A nanobody against coenzyme PQQ synthesis protein D

The starting design is a 126-residue nanobody that rests all three CDR loops, and a little of its framework, on a mostly helical face of coenzyme PQQ synthesis protein D from Bacillota. Computation, not experiment, supplies every structure here and decides whether a mutation strengthens, weakens or preserves binding.

Target sequence: MKRNTDFMLRDIAGEVILVPTGAATQQFNGMITLNEVAAFIWKNLDESKSKEALVDKIMDEFEVDEETARTDVEGFVGALYEHGLVLDE

Starting nanobody: QVQLVESGGGLVQAGGSLRLSCAASGRTDSIVLMGWYRQAPGKQRELVAAIALFRITNYGDFVKGRFTISRGNAKNTVYLQMNSLSVEDTAVYYCAATSNLGVLDGYATEEDYDYWGQGTQVTVSS

Computed backbone of the complex, before any changes:
Amino acid sequence: MKRNTDFMLRDIAGEVILVPTGAATQQFNGMITLNEVAAFIWKNLDESKSKEALVDKIMDEFEVDEETARTDVEGFVGALYEHGLVLDE
Amino acid sequence: QVQLVESGGGLVQAGGSLRLSCAASGRTDSIVLMGWYRQAPGKQRELVAAIALFRITNYGDFVKGRFTISRGNAKNTVYLQMNSLSVEDTAVYYCAATSNLGVLDGYATEEDYDYWGQGTQVTVSS
Repeated sequence: MKRNTDFMLRDIAGEVILVPTGAATQQFNGMITLNEVAAFIWKNLDESKSKEALVDKIMDEFEVDEETARTDVEGFVGALYEHGLVLDE
Repeated sequence: QVQLVESGGGLVQAGGSLRLSCAASGRTDSIVLMGWYRQAPGKQRELVAAIALFRITNYGDFVKGRFTISRGNAKNTVYLQMNSLSVEDTAVYYCAATSNLGVLDGYATEEDYDYWGQGTQVTVSS
């Protein structure tokens, strides 16, 4: 899994956002605000080999139980795939 | 396709409690927000509670700490614990869900939800 490079990460006034560029502007007409955990997932996506590796990184970085981390990683990464923000290599 | 099935509705006396459950099935691995709405006869549907990824929650103003939304360990199940019920809480309660990335902060309007359940009736008697 890898990030679609048509989405640029920005930190603006303390908010972390994804800004659609290029072809992505045809599907997205606005910015996507990421909370702290979502931003962490995005930053670690290309280096991670699997959703399981992301779950492990989240549990190391945040105070969260495994079931919560698995559910949230599956939901977020699944939504990223559905909307074309994450691609298969 | 996501299907939402509500359960736990019924008749309860004022001051009583109910716990609603919503189970999502189908292609549920992209859901980022689930919530409960309610509609009393002749009224507009209104937000009761919503829970986003990372346990971000929002409640309608009328809830005033009486209701609690939570996510179950069984992936894609949410609960609504309703305490101190009154006759004004009588309504059909609907479960809703979405994969819309624009609502990751948990602040969604009714139009942001992609999937809706059939509803479960809650009736509070005096």

Residues are numbered sequentially along each chain, not by an antibody scheme. In the binder's CDR2, F54 lies against target N35, V37, A38, I41 and D72, with a backbone hydrogen bond to D72. Beside it, binder L53 covers target D72 and F76, and binder R55 forms a salt bridge to target D65 and a hydrogen bond to T68. Framework R71 pairs with the charge of target D72.

In CDR1, S30 sits on target G78 and A79 and hydrogen bonds to E82. In CDR3, L101 meets a largely nonpolar patch of target I32, A79, L80, H83 and L85, while L104 leans on target F76. Every mutation below is in the binder, and each variant is made from, and compared with, the best design so far, called the parent.

The first variant, S30K, F54L and R55S, comes out behind in the prediction. It has no reliable pose, so only the parent's contacts can guide us. Serine at 55 lacks the charge and reach that arginine offers target D65 and T68, which may contribute, but simultaneous mutations cannot be judged separately.

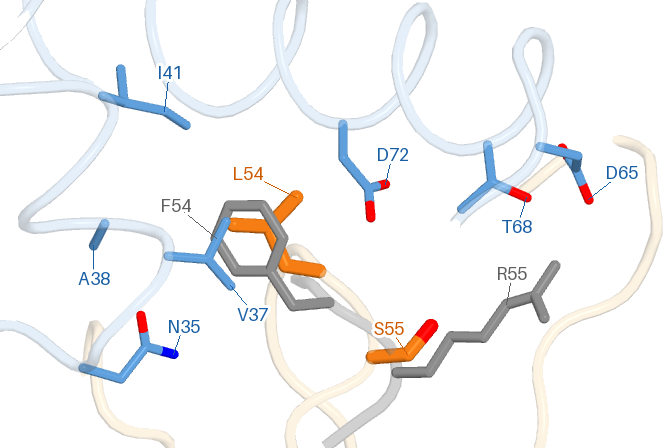
F54L and R55S near target V37, I41, D65 and T68, with old side chains gray, new ones orange and target residues blue. Here and below, any dashes link polar atoms that lie close in one sampled model; the text goes by what most predictions agree on, which may be fewer bonds.

With V32H, F54Q and S99N, the modelled interaction gets weaker. Binder V32 only grazes target G75 and A79, whereas F54 covers nonpolar target V37, A38 and I41. The new placement is uncertain, but glutamine's amide probably suits that surface poorly, since it must shed water to sit there.

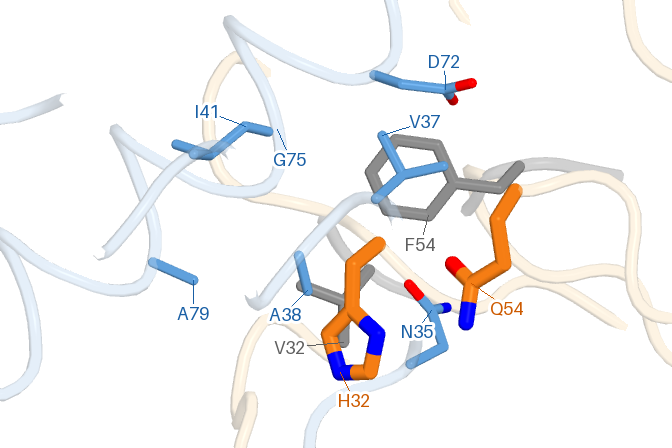
F54Q and V32H laid onto the parent's pose, near target V37, I41, G75 and A79.

The combination D29G, L53K and R55K is inferior by the score. Lysine at 55 keeps the positive charge, but at 53 it brings a charge where leucine covers the ring of target F76. Pairing with nearby target D72 is conceivable, though no trustworthy structure shows it.

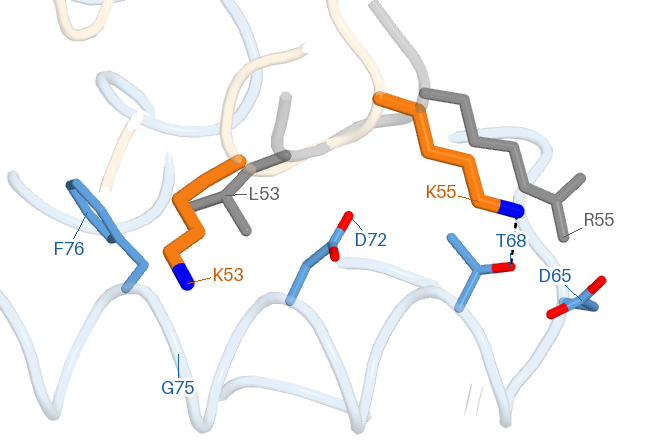
L53K and R55K with target D65, T68, D72 and F76.

Together, L53W, F54N and L101Y are predicted to be damaging. Two leucines become bulky aromatics, while the ring on target V37 and I41 becomes a small amide. Crowding and lost nonpolar contact are both plausible, and the model is too uncertain to separate them.

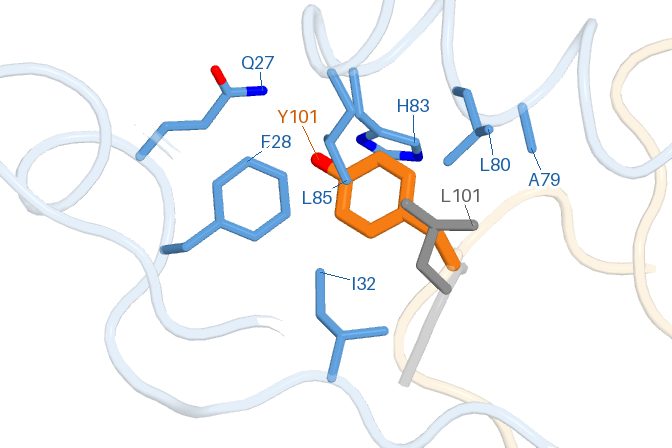
L101Y laid onto the parent's pose, among target F28, I32, L80 and H83.

Combining I31L, L53I and L101Y also weakens the modelled interaction. The first two mutations only rearrange side-chain branching, and binder F54 is intact, yet the pose is unresolved. Tyrosine may be too large or polar for the patch around target I32 and L85, although it is not tested alone.

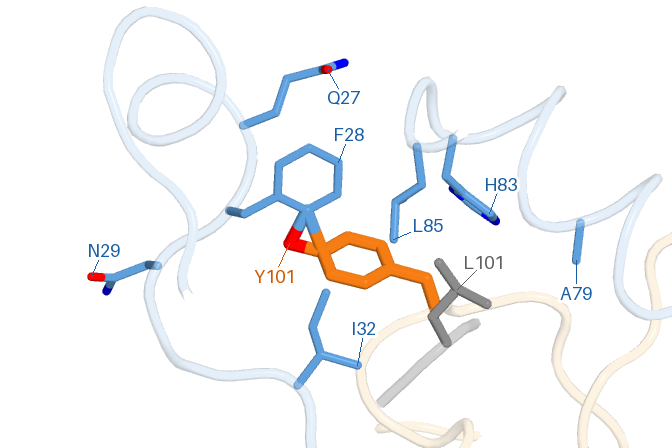
L101Y with target F28, I32, A79, H83 and L85.

The variant carrying F54H, I56V and S99G falls behind in the prediction. Its contacts are unknown. Histidine is a more polar ring for target V37 and I41, valine shortens a side chain resting on target N35, and glycine loosens CDR3 where S99 hydrogen bonds to target E82 and H83.

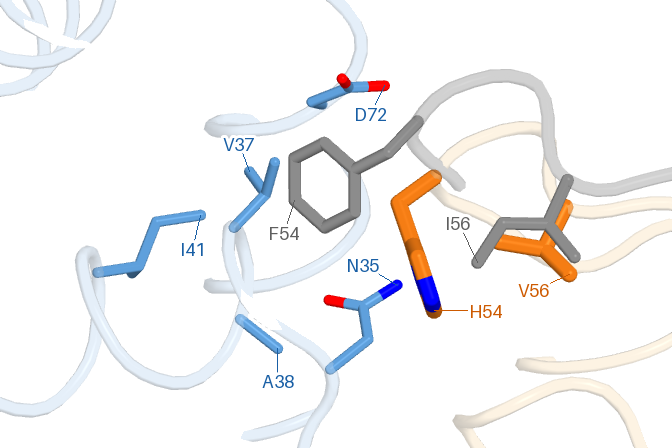
F54H and I56V with target N35, V37, A38 and I41.

Next, S30I, F54T and R55L prove inferior by the score. No dependable pose emerges, but leucine cannot reproduce arginine's side-chain hydrogen bond to target T68, and isoleucine has no hydroxyl for target E82. Threonine at 54 also offers far less nonpolar surface than a phenyl ring.

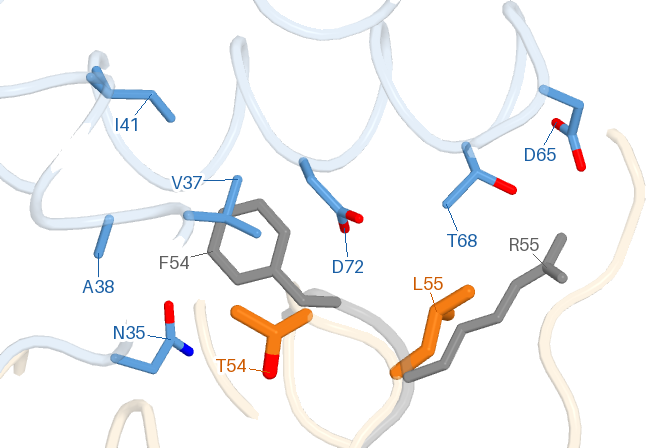
F54T and R55L laid onto the parent's pose, near target V37, I41, D65 and T68.

F54T with S99T and L101F is predicted to be damaging. It shrinks the side chain facing target I41 and enlarges those near target H83. Phenylalanine keeps position 101 hydrophobic, but a flat ring need not fit where a branched leucine does. The actual fit remains undetermined.

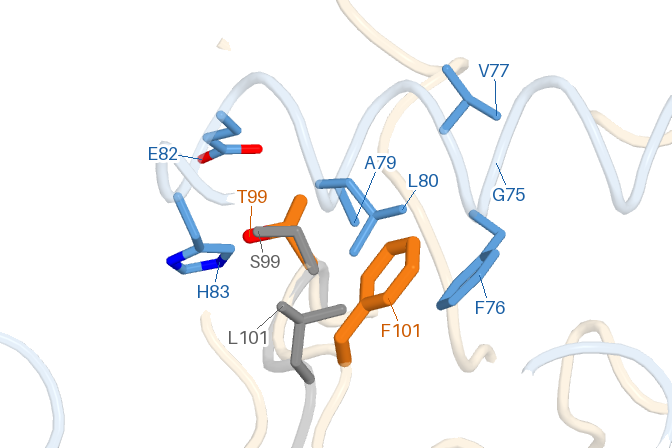
L101F and S99T laid onto the parent's pose, near target A79, L80, E82 and H83.

After F54I, R55Q and L104S, the modelled interaction is weaker. Isoleucine stays nonpolar but branches close to the backbone, glutamine removes the charge facing target D65, and serine is probably too short to cover target F76. Without a settled pose, each remains a possible cause.

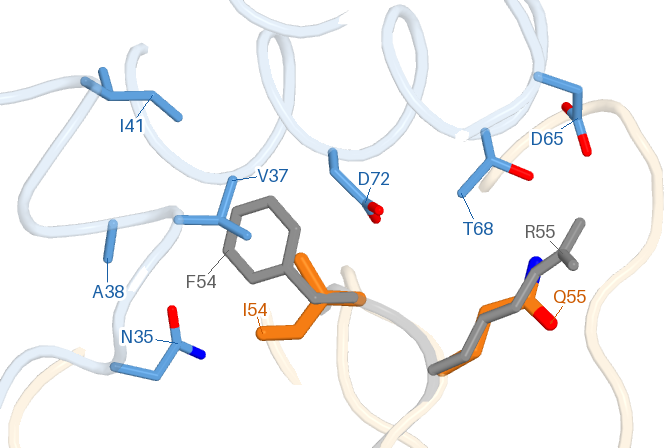
F54I and R55Q laid onto the parent's pose, near target V37, I41, D65 and T68.

L53Y, F54T and L104H come out behind in the prediction, so the starting design remains the parent. Both leucines touching target F76 become more polar rings, and position 54 loses bulk. The model cannot place this variant securely, but poorer hydrophobic packing is a reasonable inference.

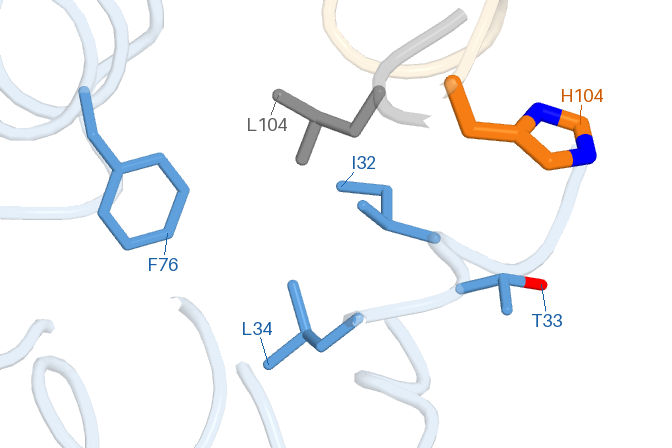
L104H laid onto the parent's pose, near target I32, T33, L34 and F76.

D29N, V32L and F54L come out far ahead in the prediction, and all three pass into the new parent. Binder N29, like the aspartate before it, only skims the target. The longer L32 now presses on target F76 and A79, where valine made just glancing contact with that helix. L54 keeps target V37 and the backbone hydrogen bond to D72, but trades target N35, A38 and I41 for the nonpolar I58, F62 and V64.

Unchanged residues adjust too. Binder L104 gains packing against target L34 and a backbone-to-backbone hydrogen bond with N35, and binder L101 exchanges target L80 for F28. The links from binder R55 to target D65 and from binder S99 to target E82 disappear, so neither seems essential. Better nonpolar packing across the loops may explain the gain, but no single mutation can take the credit. F54L, after all, also appears in the first variant.

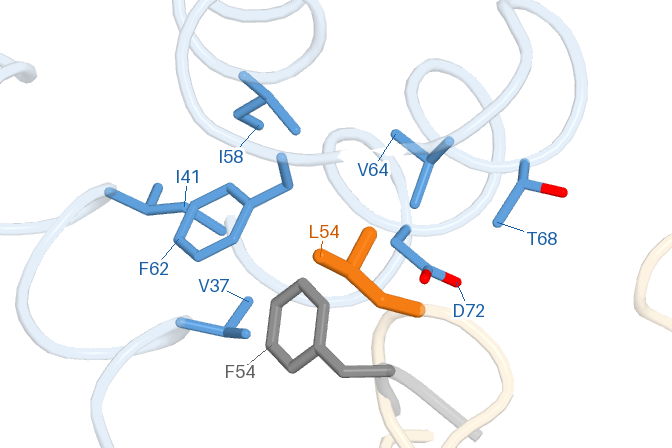
F54L with target V37, I58, F62, V64 and D72.

On this parent, S99H, L101V and L104Y are predicted to be severely damaging. Valine shortens the reach toward target F28, I32 and L85, while tyrosine needs more room than the leucine lying among target L34, A38 and F76. That could disturb the backbone bond to target N35, although the resulting geometry is unclear.

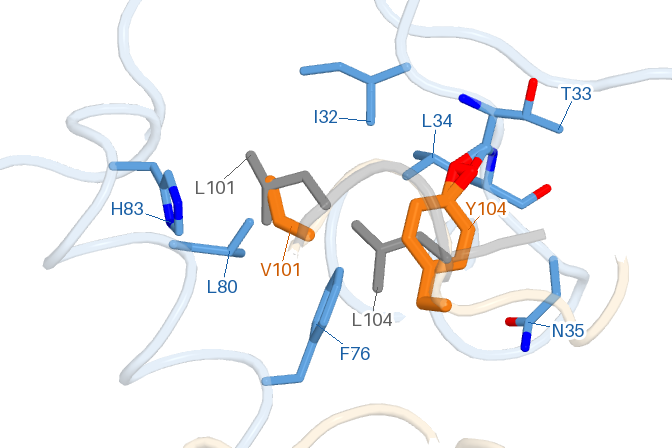
L104Y and L101V with target I32, L34, N35, F76 and H83.

With L53R, L54V and L104D, the modelled interaction gets much weaker. Charges replace leucines that touch target V37 and F76, and position 54 loses a carbon. No convincing pose results. Burying a charge without a well-placed partner is generally costly, which may apply here.

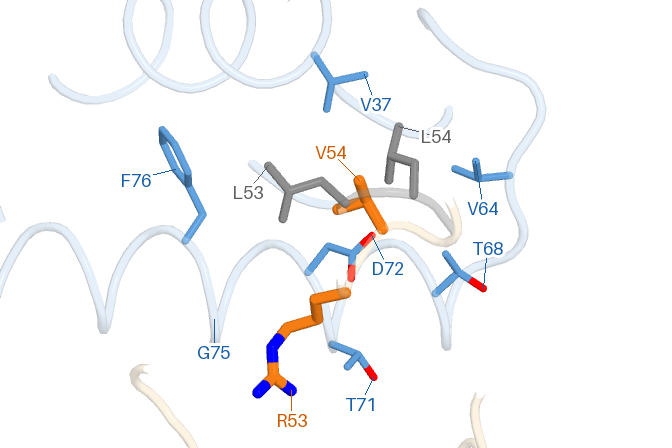
L54V and L53R laid onto the parent's pose, near target V37, V64, D72 and F76.

The variant S30G, L54V and L101V is far inferior by the score. Every mutation removes atoms, and the binder has no well-defined position. Valine is hydrophobic, but may be too short to reach target I58 from position 54, or target F28 and L85 from position 101.

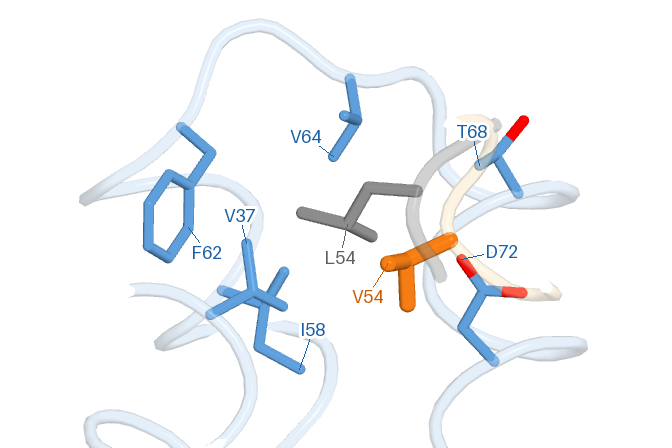
L54V laid onto the parent's pose, near target V37, I58, F62 and V64.

S99T, L101V and L104E land far behind in the prediction. Binder L54 is retained, so changes in CDR3 alone are enough to leave the pose in doubt. A carboxylate beside target L34 and F76 is a likely liability, though the shorter 101 and added branch at 99 may share the cost.

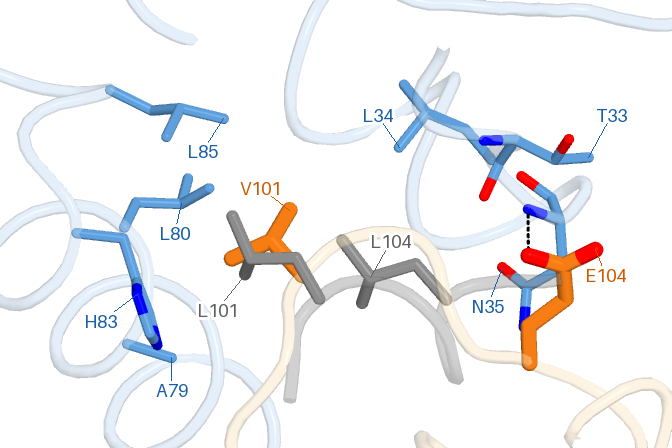
L101V and L104E with target L34, N35, A79, H83 and L85.

Introducing N29R, R55L and L104W greatly weakens the modelled interaction. Position 29 has little contact to lose, but leucine at 55 gives up the hydrogen bond to target T68, and tryptophan may overfill the space by target L34 and F76. These are inferences from the parent, since the variant's arrangement is unreliable.

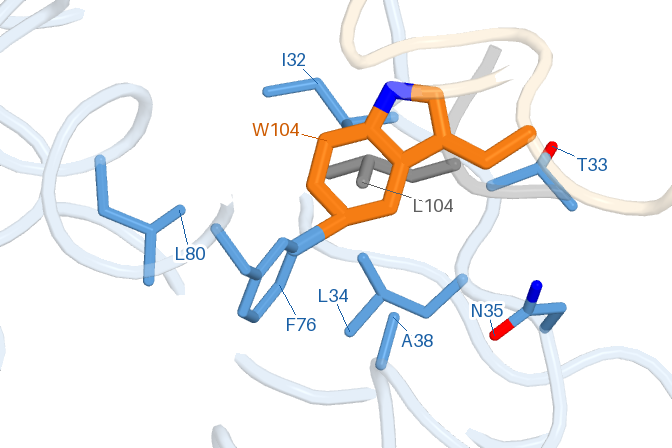
L104W with target L34, N35, A38 and F76.

S30G and L54V, now joined by G106T, are predicted to be strongly damaging. Binder G106 hardly reaches target N35, so its contacts explain little, though glycine can permit loop shapes that threonine resists. The pose is again indeterminate, and short reach at 54 is again a candidate cause.

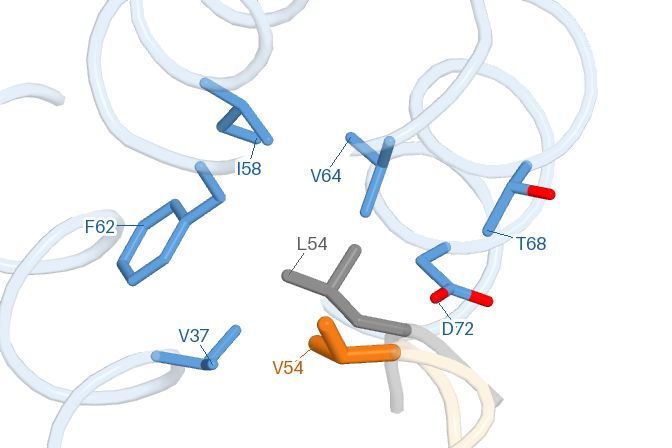
L54V laid onto the parent's pose, near target I58, V64, T68 and D72.

N29S, S30T and L54F are predicted to be advantageous, and this variant becomes the parent. The restored F54 keeps target V37, I58 and the backbone bond to D72, and touches I41 and V73 in place of F62 and V64. Its contacts with target I58 and V73 are absent from the starting design, suggesting that the same ring sits differently now that its surroundings have changed.

Binder S29 stays peripheral, and T30 rests on target G78 and A79 without serine's hydrogen bond to E82. Framework N73 gains contact with target E67, while binder L32 loses target F76 and binder L104 loses target A38. Fuller packing by the ring may outweigh these losses, but its effect is not isolated from the CDR1 mutations.

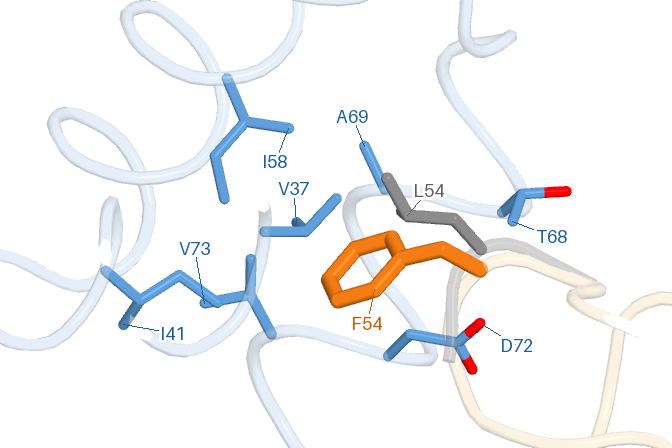
L54F with target V37, I41, I58, D72 and V73.

R55N, L101Q and D105L come out far behind this parent in the prediction. Asparagine may fall short of target T68, and glutamine brings an amide to the nonpolar target F28, I32 and L85. Binder D105 touches target T33 and bonds to it backbone to backbone. Leucine could in principle keep that bond, but the pose is too doubtful to tell.

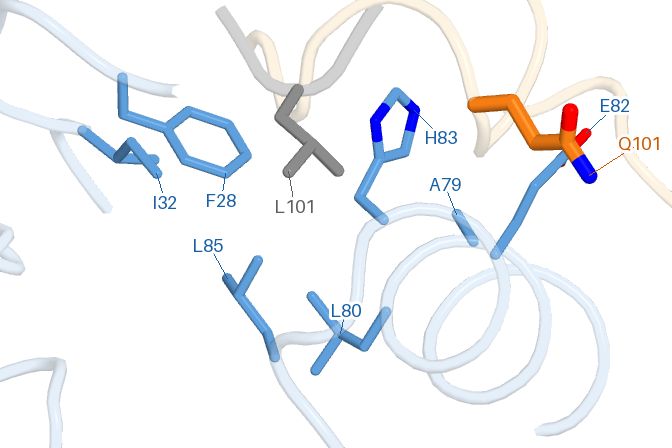
L101Q laid onto the parent's pose, among target F28, I32, A79, H83 and L85.

The best design overall carries D29S, S30T and V32L relative to the start, with position 54 back at phenylalanine. It is far superior to the starting design by the score, and its interface is predicted with moderate confidence.

Final nanobody: QVQLVESGGGLVQAGGSLRLSCAASGRTSTILLMGWYRQAPGKQRELVAAIALFRITNYGDFVKGRFTISRGNAKNTVYLQMNSLSVEDTAVYYCAATSNLGVLDGYATEEDYDYWGQGTQVTVSS

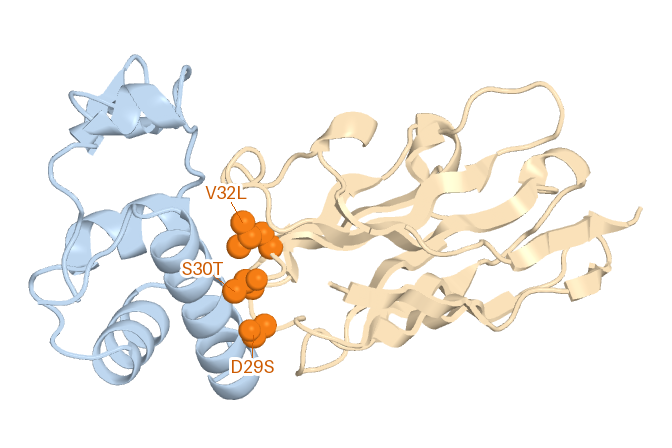
The whole final complex, with the target pale blue, the binder pale orange and side chains that differ from the start as orange spheres.

The predictions favor a binder that covers this target's nonpolar patches with closely sized side chains. At binder 54 that means phenylalanine or leucine, reaching target V37 and I58. Leucine is favored at 53 beside target F76, at 101 among target F28, I32 and L85, and at 104 against target L34 and F76. Both improved designs also have leucine at 32 on target A79, a small hydroxyl-bearing residue at 30 and a neutral polar one at 29.

Around this core, the favored model keeps binder R55 on target T68, framework R71 paired with target D72, and backbone hydrogen bonds from binder 54, 104 and 105 to target D72, N35 and T33, respectively. The predictions argue against polar or beta-branched residues at 54, and against making the leucines at 53, 101 and 104 charged, polar, shorter or aromatic. Because the mutations are always tested in groups, these are patterns across variants rather than proven effects of single residues.